The surface this antibody covers is pieced together from a short loop, part of a strand, and a strand-loop-strand stretch near the target's C-terminus. The target is a PepSY domain-containing protein from Neisseriaceae, and the binder is an Fv whose starting contacts come from the heavy chain.

Target: MKPALLLTALLPLLALSAQAEPISNKDQAVARVSASVARHRLTSLKPECLLFITTESTNSYTVDVHEKHDARCGGDPHTAPRLFGYEVDKASGRMQIDDPVSGETRPIN

Starting heavy and light chains: VH: EVQLVESGGGLVQPGGSLRLSCAASGFTFGILLESWVRQAPGKGLEWVSLINEVFGDTYYADSVKGRFTISRDNSKNTLYLQMNSLRAEDTAVYYCARQQEWYRRVTFEVWGQGTLVTVSS VL: DIQMTQSPSSLSASVGDRVTITCQASQDISKYLNWYQQKPGKAPKLLIYDATSLQTGVPSRFSGSGSGTDFTFTISSLQPEDIATYYCQQALSVPITFGQGTKVEIK

The two are predicted to dock like this:
């Protein structure tokens, strides 16, 4: 495959990744939520100091974001406070998060 | 550490217009909510307006609704407050404020030093 | 709209005294109450969010308690640098509202 063909194939993949995609497991849900948290800079905590606690329902994953407390990240090692949560739809990959202004859930990418 | 600096204050006649700017200097990691909060001389704090940068929603106090417009230019990392039809009651120090943590409700975590607006004949 | 009522409007205390300020909301705001300090001629500074959570870099002599409609802010041992006006702010809903402020002086 020539390098120009690889670049062309990469462009369709990048265009595809700009759309919400179905998800089929907890790791994919966490990857989508982690990317969204980073894109929107929802916290000053470093990514390695976040825990993603995932619960599966029939149609969605609930991904709760917690502080990770250990020697590296600091804090009380007996606690892992919850920060906020996402709901990730399995079929569409679309996500919702709480809006701190209204207190209601809103679509987010 | 981020520093917020307001500018554009000054003396203006009733019915006039003024645009306030709030620029960030130093390192900034997140911009989630931005607000204008004012304080009339010798008085308490009054919330004026808020923009939610994640969703794009804007909110206004009833006292300024229809006269003031909050906006942001992300390319300049600058928050604006367009103030039209100014009244003597709008005389105040205007602060910009930011929220940089999502896990809080509306919270003014970082403040600028303020810019004085005087509306007088 | 949610009204916030602070008490007292002003107080005078000695260095080392325990200072208590109260804030009452006109309706249930859960834990969503913040406290700010404003020193003379300066911008406000966040001290406490979510009623009880201490903002990073704020001395431990500052604390908050309460939920629902009744909230308390405490300085466990007043220091000379604590001369300021203190404001509560409800964080539940727009329009965002503040208490009228409490001026703290050293006698």
């Amino acid at each position: 495959m020539k390098p120009a063909l690889l670049l062309t194939a990469l462009l369709p993949l990048l265009a595809l990744s700009a759309q919400a995609e179905p998800i089929s497991n907890k790791d994919q849900a966490v990857a989508r939520v982690s990317a969204s948290v980073a894109r929107h800079r929802l916290t000053s905590l470093k990514p390695e100091c976040l825990l993603f606690i995932t619960t599966e329902s029939t149609n969605s994953y609930t991904v709760d974001v917690h502080e990770k407390h250990d020697a590296r990240c600091g804090g009380d090692p007996h606690t892992a406070p919850r920060l906020f949560g996402y709901e990730v739809d399995k079929a569409s990959g679309r996500m919702q998060i709480d809006d701190p202004v209204s207190g209601e859930t809103r679509p987010i990418n | 550490e981020v520093q917020l600096v307001e500018s554009g204050g000054g003396l203006v006649q009733p019915g006039g217009s003024l645009r306030l700017s709030c620029a960030a200097s130093g390192f900034t990691f997140g911009i989630l909510l931005e607000s204008w909060v004012r304080q009339a001389p010798g008085k308490g704090l009054e919330w004026v307006s808020l923009i939610n940068e994640v969703f794009g929603d804007t909110y206004y106090a009833d006292s300024v609704k229809g006269r003031f417009t909050i906006s942001r230019d992300n390319s300049k990392n600058t928050l604006y407050l367009q103030m039209n039809s100014l009244r003597a009651e709008d005389t105040a120090v205007y602060y910009c404020a930011r929220q940089q943590e999502w896990y809080r409700r509306v919270t003014f975590e970082v403040w600028g030093q303020g810019t004085l607006v005087t509306v007088s004949s | 709209d949610i009204q916030m009522t602070q008490s007292p409007s002003s107080l005078s205390a000695s260095v080392g005294d325990r200072v208590t300020i109260t804030c009452q909301a006109s309706q249930d705001i859960s834990k969503y109450l913040n406290w700010y300090q404003q020193k003379p001629g300066k911008a406000p500074k966040l001290l406490i969010y979510d009623a009880t959570s201490l903002q990073t870099g704020v001395p431990s002599r500052f604390s908050g308690s309460g939920s629902g409609t009744d909230f308390t802010f405490t300085i466990s041992s007043l220091q000379p640098e604590d001369i300021a006006t203190y404001y509560c702010q409800q964080a539940l809903s727009v329009p965002i509202t503040f208490g009228q402020g409490t001026k703290v002086e050293i006698k």

Numbering runs sequentially along each chain. The structures are computed rather than measured, as is every verdict on whether a swap helps or hurts binding. Each variant is built on the best design so far, the template, and compared with it.

## Heavy F55→D + D57→V

Predicted binding after heavy F55→D + D57→V is sharply reduced. In the template, heavy F55 lies against target D99 and R106, while heavy D57 forms a salt bridge with that arginine. The new D55 takes over the bridge but loses the packing on target D99, and V57 finds no steady partner. Relocating the charge apparently cannot make up for what is removed, though the two swaps cannot be judged separately.

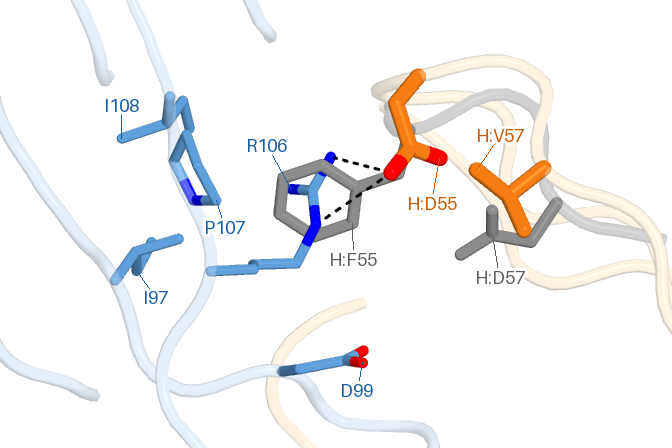
Heavy F55→D + D57→V near target D99 and R106, with old side chains in gray, new ones in orange and target residues in blue. In every panel, a dashed line is a polar contact in that particular model; a bond that most other predictions lack is treated as absent in the text.

## Heavy D57→A + Y59→R

The heavy D57→A + Y59→R variant should bind far less tightly than the template, according to the model. Alanine gives up the salt bridge to target R106. Heavy Y59 had rested on target V101, and its replacement instead brings a positive charge close to target R106. Trading attraction for likely repulsion is a plausible cause.

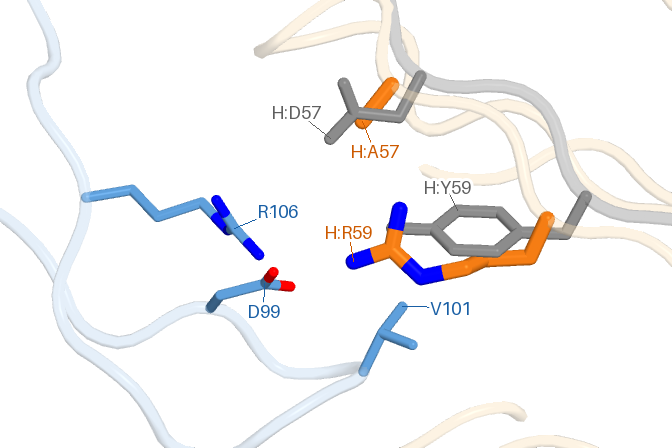
Heavy D57→A + Y59→R beside target D99, V101 and R106.

## Heavy L50→Y

Heavy L50→Y is predicted to be strongly unfavorable. Tyrosine touches target V101 just as leucine did, but heavy L33 and Y59 both lose their hold on that valine. The larger ring may crowd a hydrophobic cluster that already fits around it.

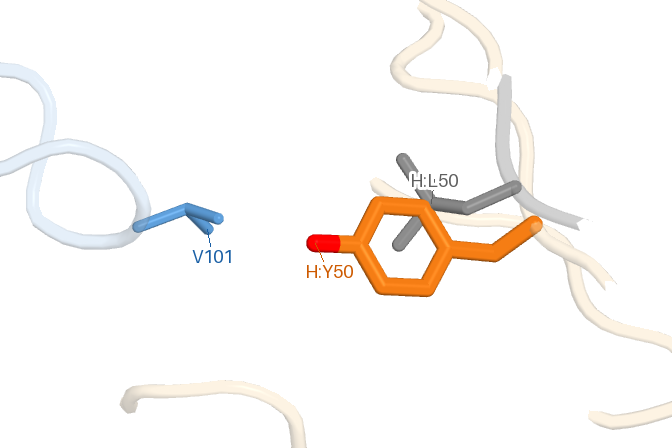
Heavy L50→Y next to target V101.

## Heavy Q100→N + E101→G

Introducing heavy Q100→N + E101→G lowers the computed affinity. Heavy Q100 only skimmed the target, and asparagine makes no lasting contact. Heavy E101 did more, hydrogen bonding to target T43 and S44, including the serine's backbone, whereas glycine merely brushes target L42. Those lost bonds are the likelier explanation, although neither swap is tested alone.

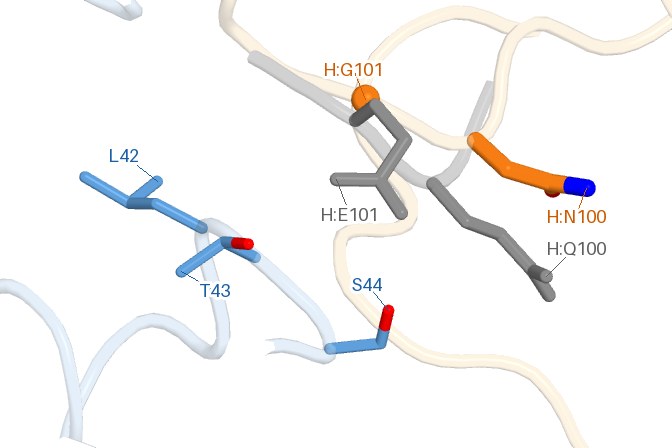
Heavy Q100→N + E101→G by target L42, T43 and S44.

## Heavy L32→N + R105→K

With heavy L32→N + R105→K, the binder is expected to hold the target more firmly. Heavy L32 leaned on target L42, while asparagine uses its amide to hydrogen bond with the backbone of target H40. Heavy K105 stays against target P100 but drops the arginine's bonds to the backbone of target P100 and V101. Nearby, heavy N52 gains contact with target V101, and heavy Y103 replaces W102 against target F84. This variant cannot divide the credit between the swaps, and both go into the new template.

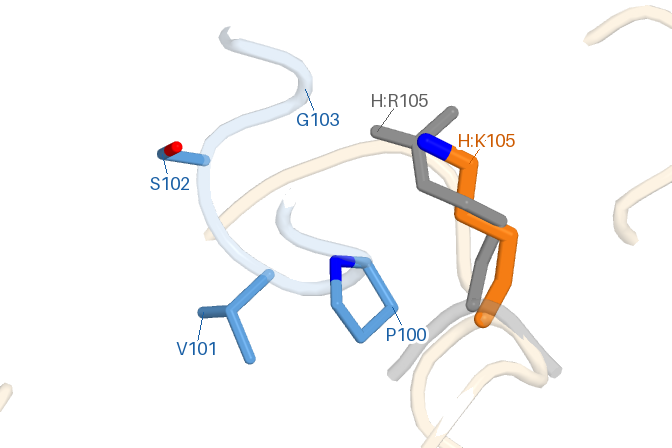
Heavy R105→K alongside target P100, V101, S102 and G103.

## Heavy Y103→F

Carrying heavy Y103→F, the modelled complex appears less stable than the template. Phenylalanine still sits on target L83 and F84, but no longer reaches target T43. Since only the hydroxyl is removed, that polar tip seems to help the ring span the two parts of the site.

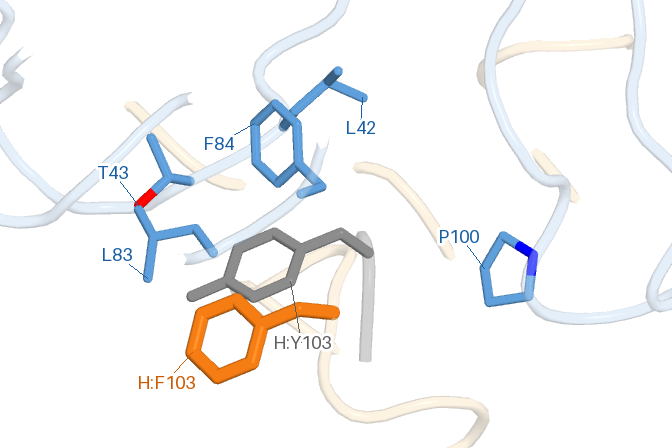
Heavy Y103→F among target L42, T43, L83, F84 and P100.

## Heavy L33→V

Computed binding falls after heavy L33→V. Both side chains touch target V101, so the differences lie elsewhere: heavy N32 and W102 lose their hydrogen bonds to the backbone of target H40 and L42. The shorter, beta-branched valine may change how the binder settles against that stretch.

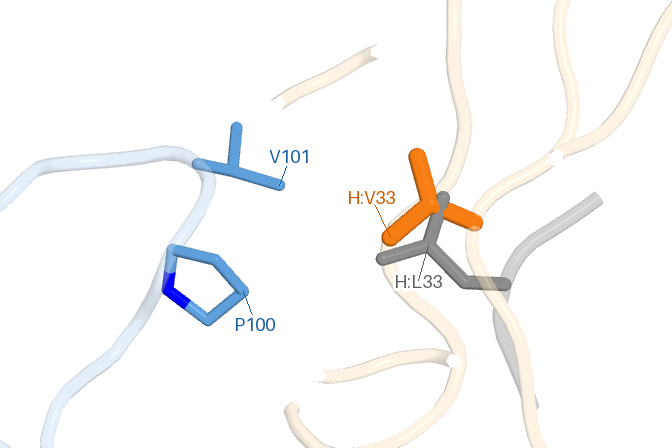
Heavy L33→V facing target P100 and V101.

## Heavy L33→G + F55→R

The heavy L33→G + F55→R variant is predicted to bind much more weakly. It removes the leucine that met target V101 and puts a positive charge where the phenyl ring met target D99 and R106. Either could be costly, but the variant's placement on the target is too uncertain to say what the new residues touch.

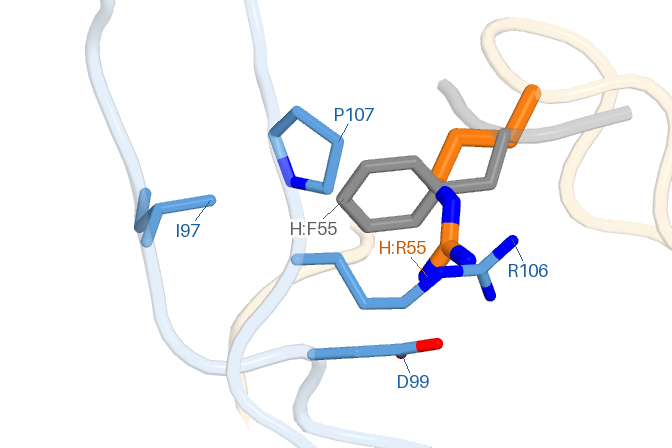
Heavy F55→R near target I97, D99 and R106, with the variant laid onto the template's pose.

## Heavy G30→R

Heavy G30→R is unfavorable for predicted binding. Glycine hardly reached target R41, and the new arginine lies against it. Heavy W102 and V106 also pick up contacts, yet the design does worse, perhaps because the extra packing comes with two positive charges side by side.

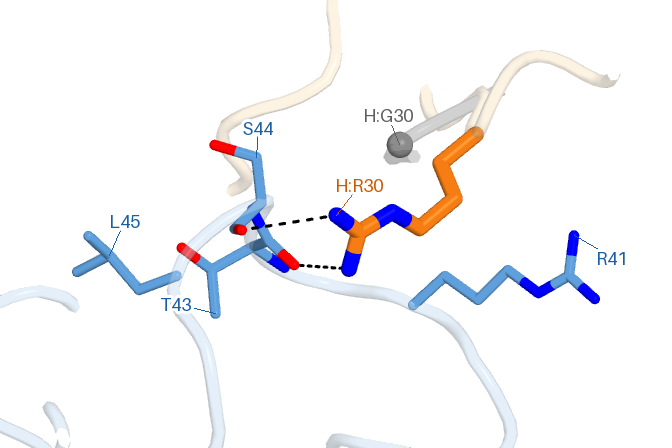
Heavy G30→R beside target R41, T43 and S44.

## Heavy F29→S

Introducing heavy F29→S decreases the modelled affinity. In this template the phenylalanine only grazes target R41, and serine makes similarly faint contact with target R41, T43 and S44. However, heavy N32 loses its bond to target H40. The ring may matter mainly as a support for the shape of CDR-H1.

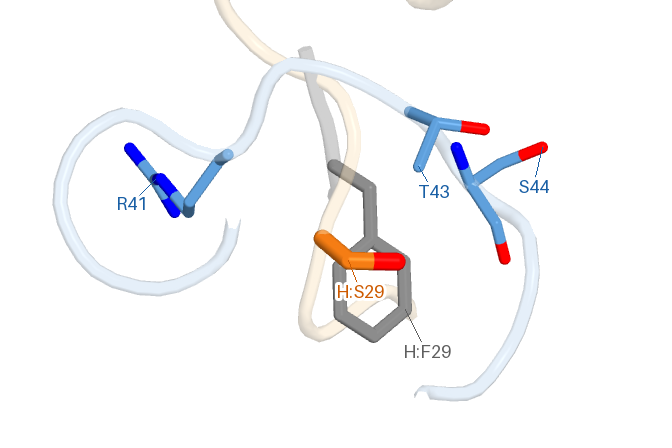
Heavy F29→S near target R41, T43 and S44.

## Heavy N52→V + R104→E

With heavy N52→V + R104→E, the binder is expected to grip far less well. Heavy R104 was at the fringe of target P100, and glutamate gains a salt bridge to target R82 and a backbone hydrogen bond with target L83. But heavy V52 cannot make the asparagine's hydrogen bond to target D99, and it scarcely meets target V101, which heavy L33 and L50 also release. The new bonds seem to be outweighed by these losses.

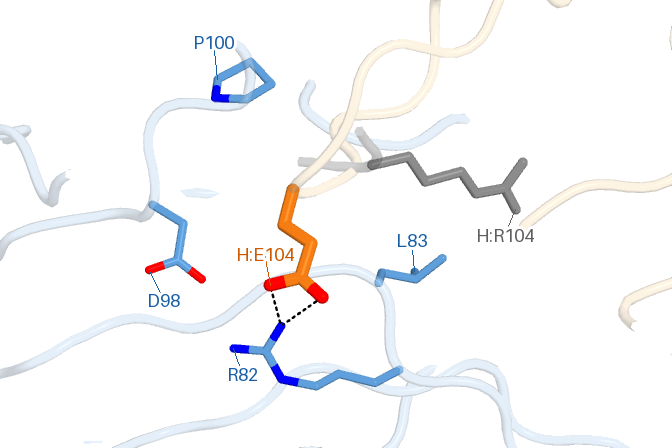
Heavy R104→E with target R82, L83, D98 and P100, the old binder laid onto the new pose.

## Heavy F55→K

Carrying heavy F55→K, the complex appears far less stable in the prediction. Lysine still lies along target R106, but sets a like charge beside it and loses the contact with target D99. All the charged replacements tried here, acidic or basic, belong to variants that fare badly, and this one isolates the position. A neutral ring seems better suited to covering an oppositely charged pair.

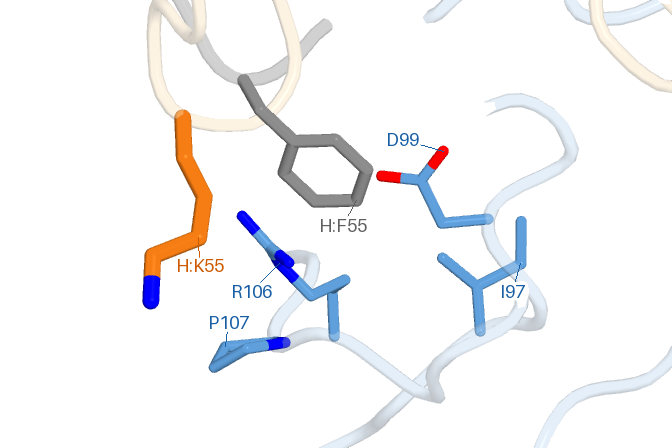
Heavy F55→K beside target I97, D99 and R106.

## Heavy V54→I + V106→R

Predicted binding drops steeply after heavy V54→I + V106→R. Heavy V54 nestled against target H40 and I108, while isoleucine makes only glancing contact with target H40 and L42. At heavy position 106, arginine turns a marginal contact with target V101 into packing and a bond to its backbone. Meanwhile heavy L50 and N52 lose that valine, and heavy N32 loses target H40. One or both larger side chains may be displacing their neighbors.

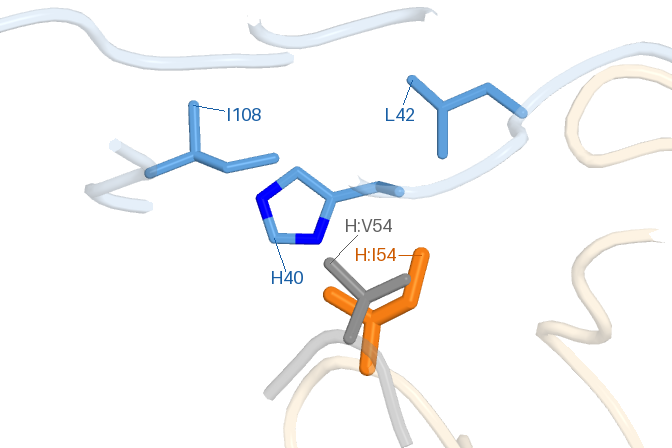
Heavy V54→I by target H40, L42 and I108.

## Heavy K105→M

The heavy K105→M variant should, by computation, bind less tightly than the template. Lysine rested on target P100, and methionine almost leaves it. Heavy N32 and V54 also come away from target H40. Lysine had no salt bridge to lose, so the contacts do not explain why an uncharged chain of similar length sits differently.

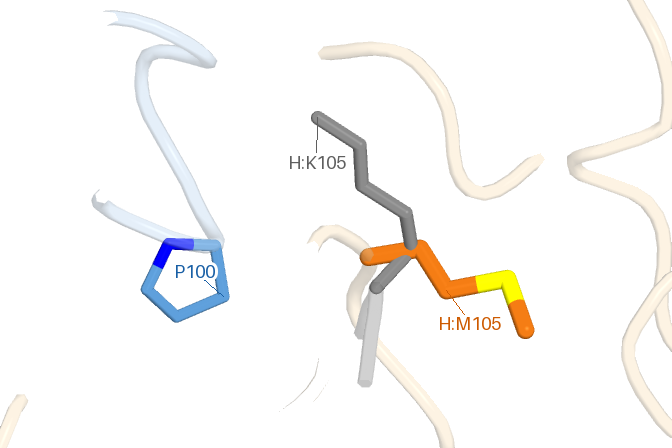
Heavy K105→M at target P100, with the old binder laid onto the new pose.

## Heavy G30→E

Heavy G30→E is predicted to be favorable for binding. Where glycine offered almost nothing to target R41, glutamate forms a salt bridge with it. Arginine at the same position did worse than glycine, which suggests that complementary charge matters more here than filling space. The swap joins the template.

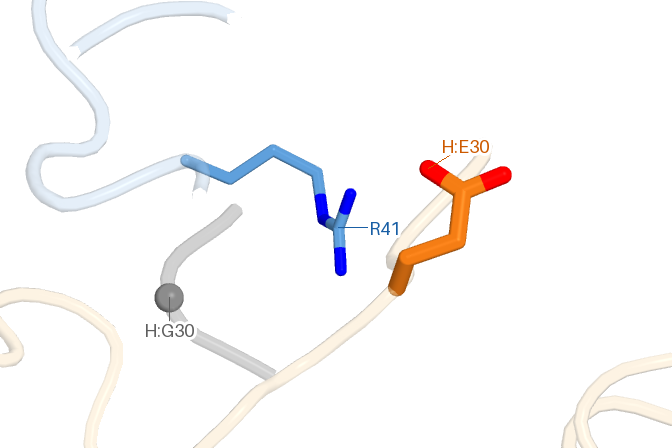
Heavy G30→E facing target R41, with the old binder laid onto the new pose.

## Heavy N32→L

Introducing heavy N32→L greatly decreases the computed affinity. Restoring the original leucine brings back packing on target L42, but removes the hydrogen bond to the backbone of target H40, and heavy V54 loses that histidine too. This isolates one half of the earlier double swap: in the current template, asparagine is strongly preferred, probably because it can satisfy a polar backbone group.

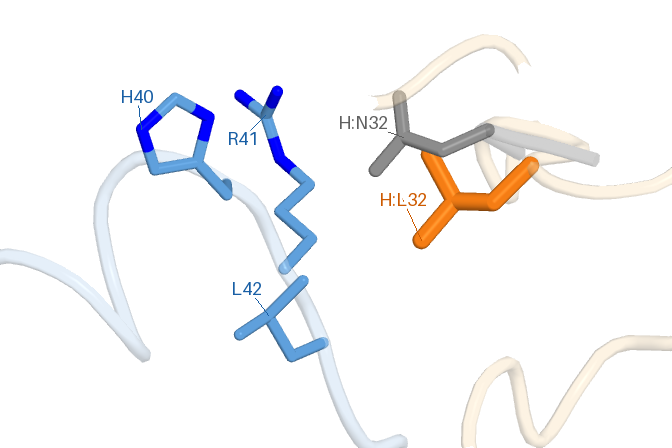
Heavy N32→L among target H40, R41 and L42.

## Heavy V106→H

With heavy V106→H, the binder is expected to hold on much less firmly. Histidine presses on target V101, which the heavy-chain valine only brushed. But heavy L50 loses its contact there, and heavy W102 loses its backbone bond with target L42. As with arginine at this position, a larger residue seems to win its own contact at the expense of others.

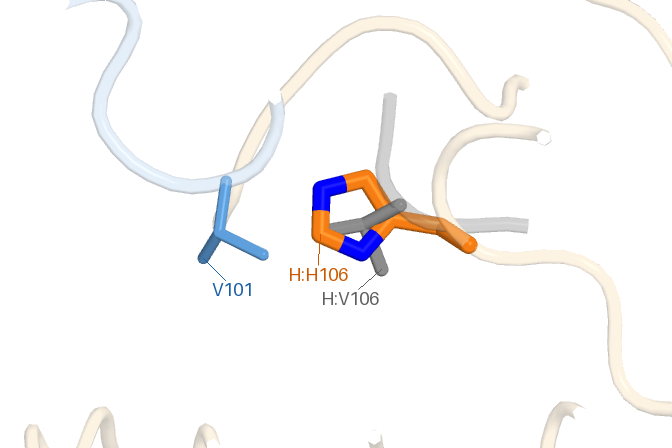
Heavy V106→H against target V101.

## What this target wants

The best design carries heavy G30→E + L32→N + R105→K, with the light chain unchanged. It is predicted to bind far better than the start, and its modelled interface is a confident one.

Final heavy and light chains: VH: EVQLVESGGGLVQPGGSLRLSCAASGFTFEINLESWVRQAPGKGLEWVSLINEVFGDTYYADSVKGRFTISRDNSKNTLYLQMNSLRAEDTAVYYCARQQEWYRKVTFEVWGQGTLVTVSS VL: DIQMTQSPSSLSASVGDRVTITCQASQDISKYLNWYQQKPGKAPKLLIYDATSLQTGVPSRFSGSGSGTDFTFTISSLQPEDIATYYCQQALSVPITFGQGTKVEIK

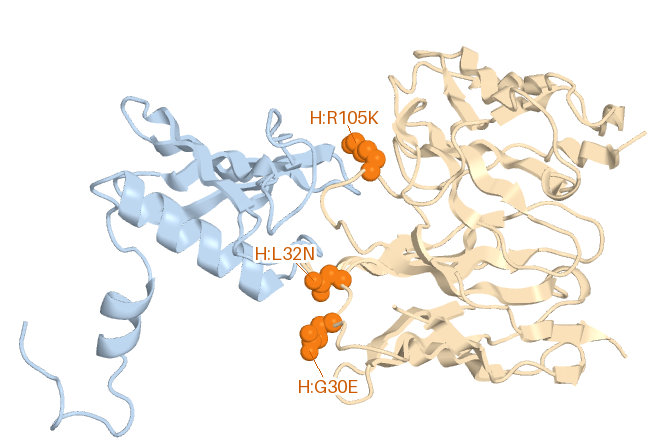
The whole final complex, with the target in pale blue, the binder in pale orange and the side chains that differ from the start as orange spheres.

Along target H40 to S44, the predictions favor well-matched polar partners: an acid at heavy 30 for target R41, asparagine at heavy 32 for the backbone of target H40, and probably glutamate at heavy 101 for target T43 and S44. Heavy Y103 links that loop to target L83 and F84 and does better with its hydroxyl. Heavy W102, never swapped, spans target L42, I97 and P100.

Around target V101, they favor keeping the snug cluster of heavy L33, L50, N52 and Y59, with a small residue at heavy 106. Target D99 and R106 appear best served by the neutral ring of heavy F55, with heavy N52 bonding to the aspartate and heavy D57 pairing with the arginine, although those two were only changed alongside other swaps. Heavy F29 and K105 seem worth keeping despite little steady contact of their own.

The predictions argue against positive charges beside target R41 or R106, extra bulk around target V101, and trimming heavy L33. Above all, they disfavor swaps that gain a local contact while pulling neighboring residues off the target.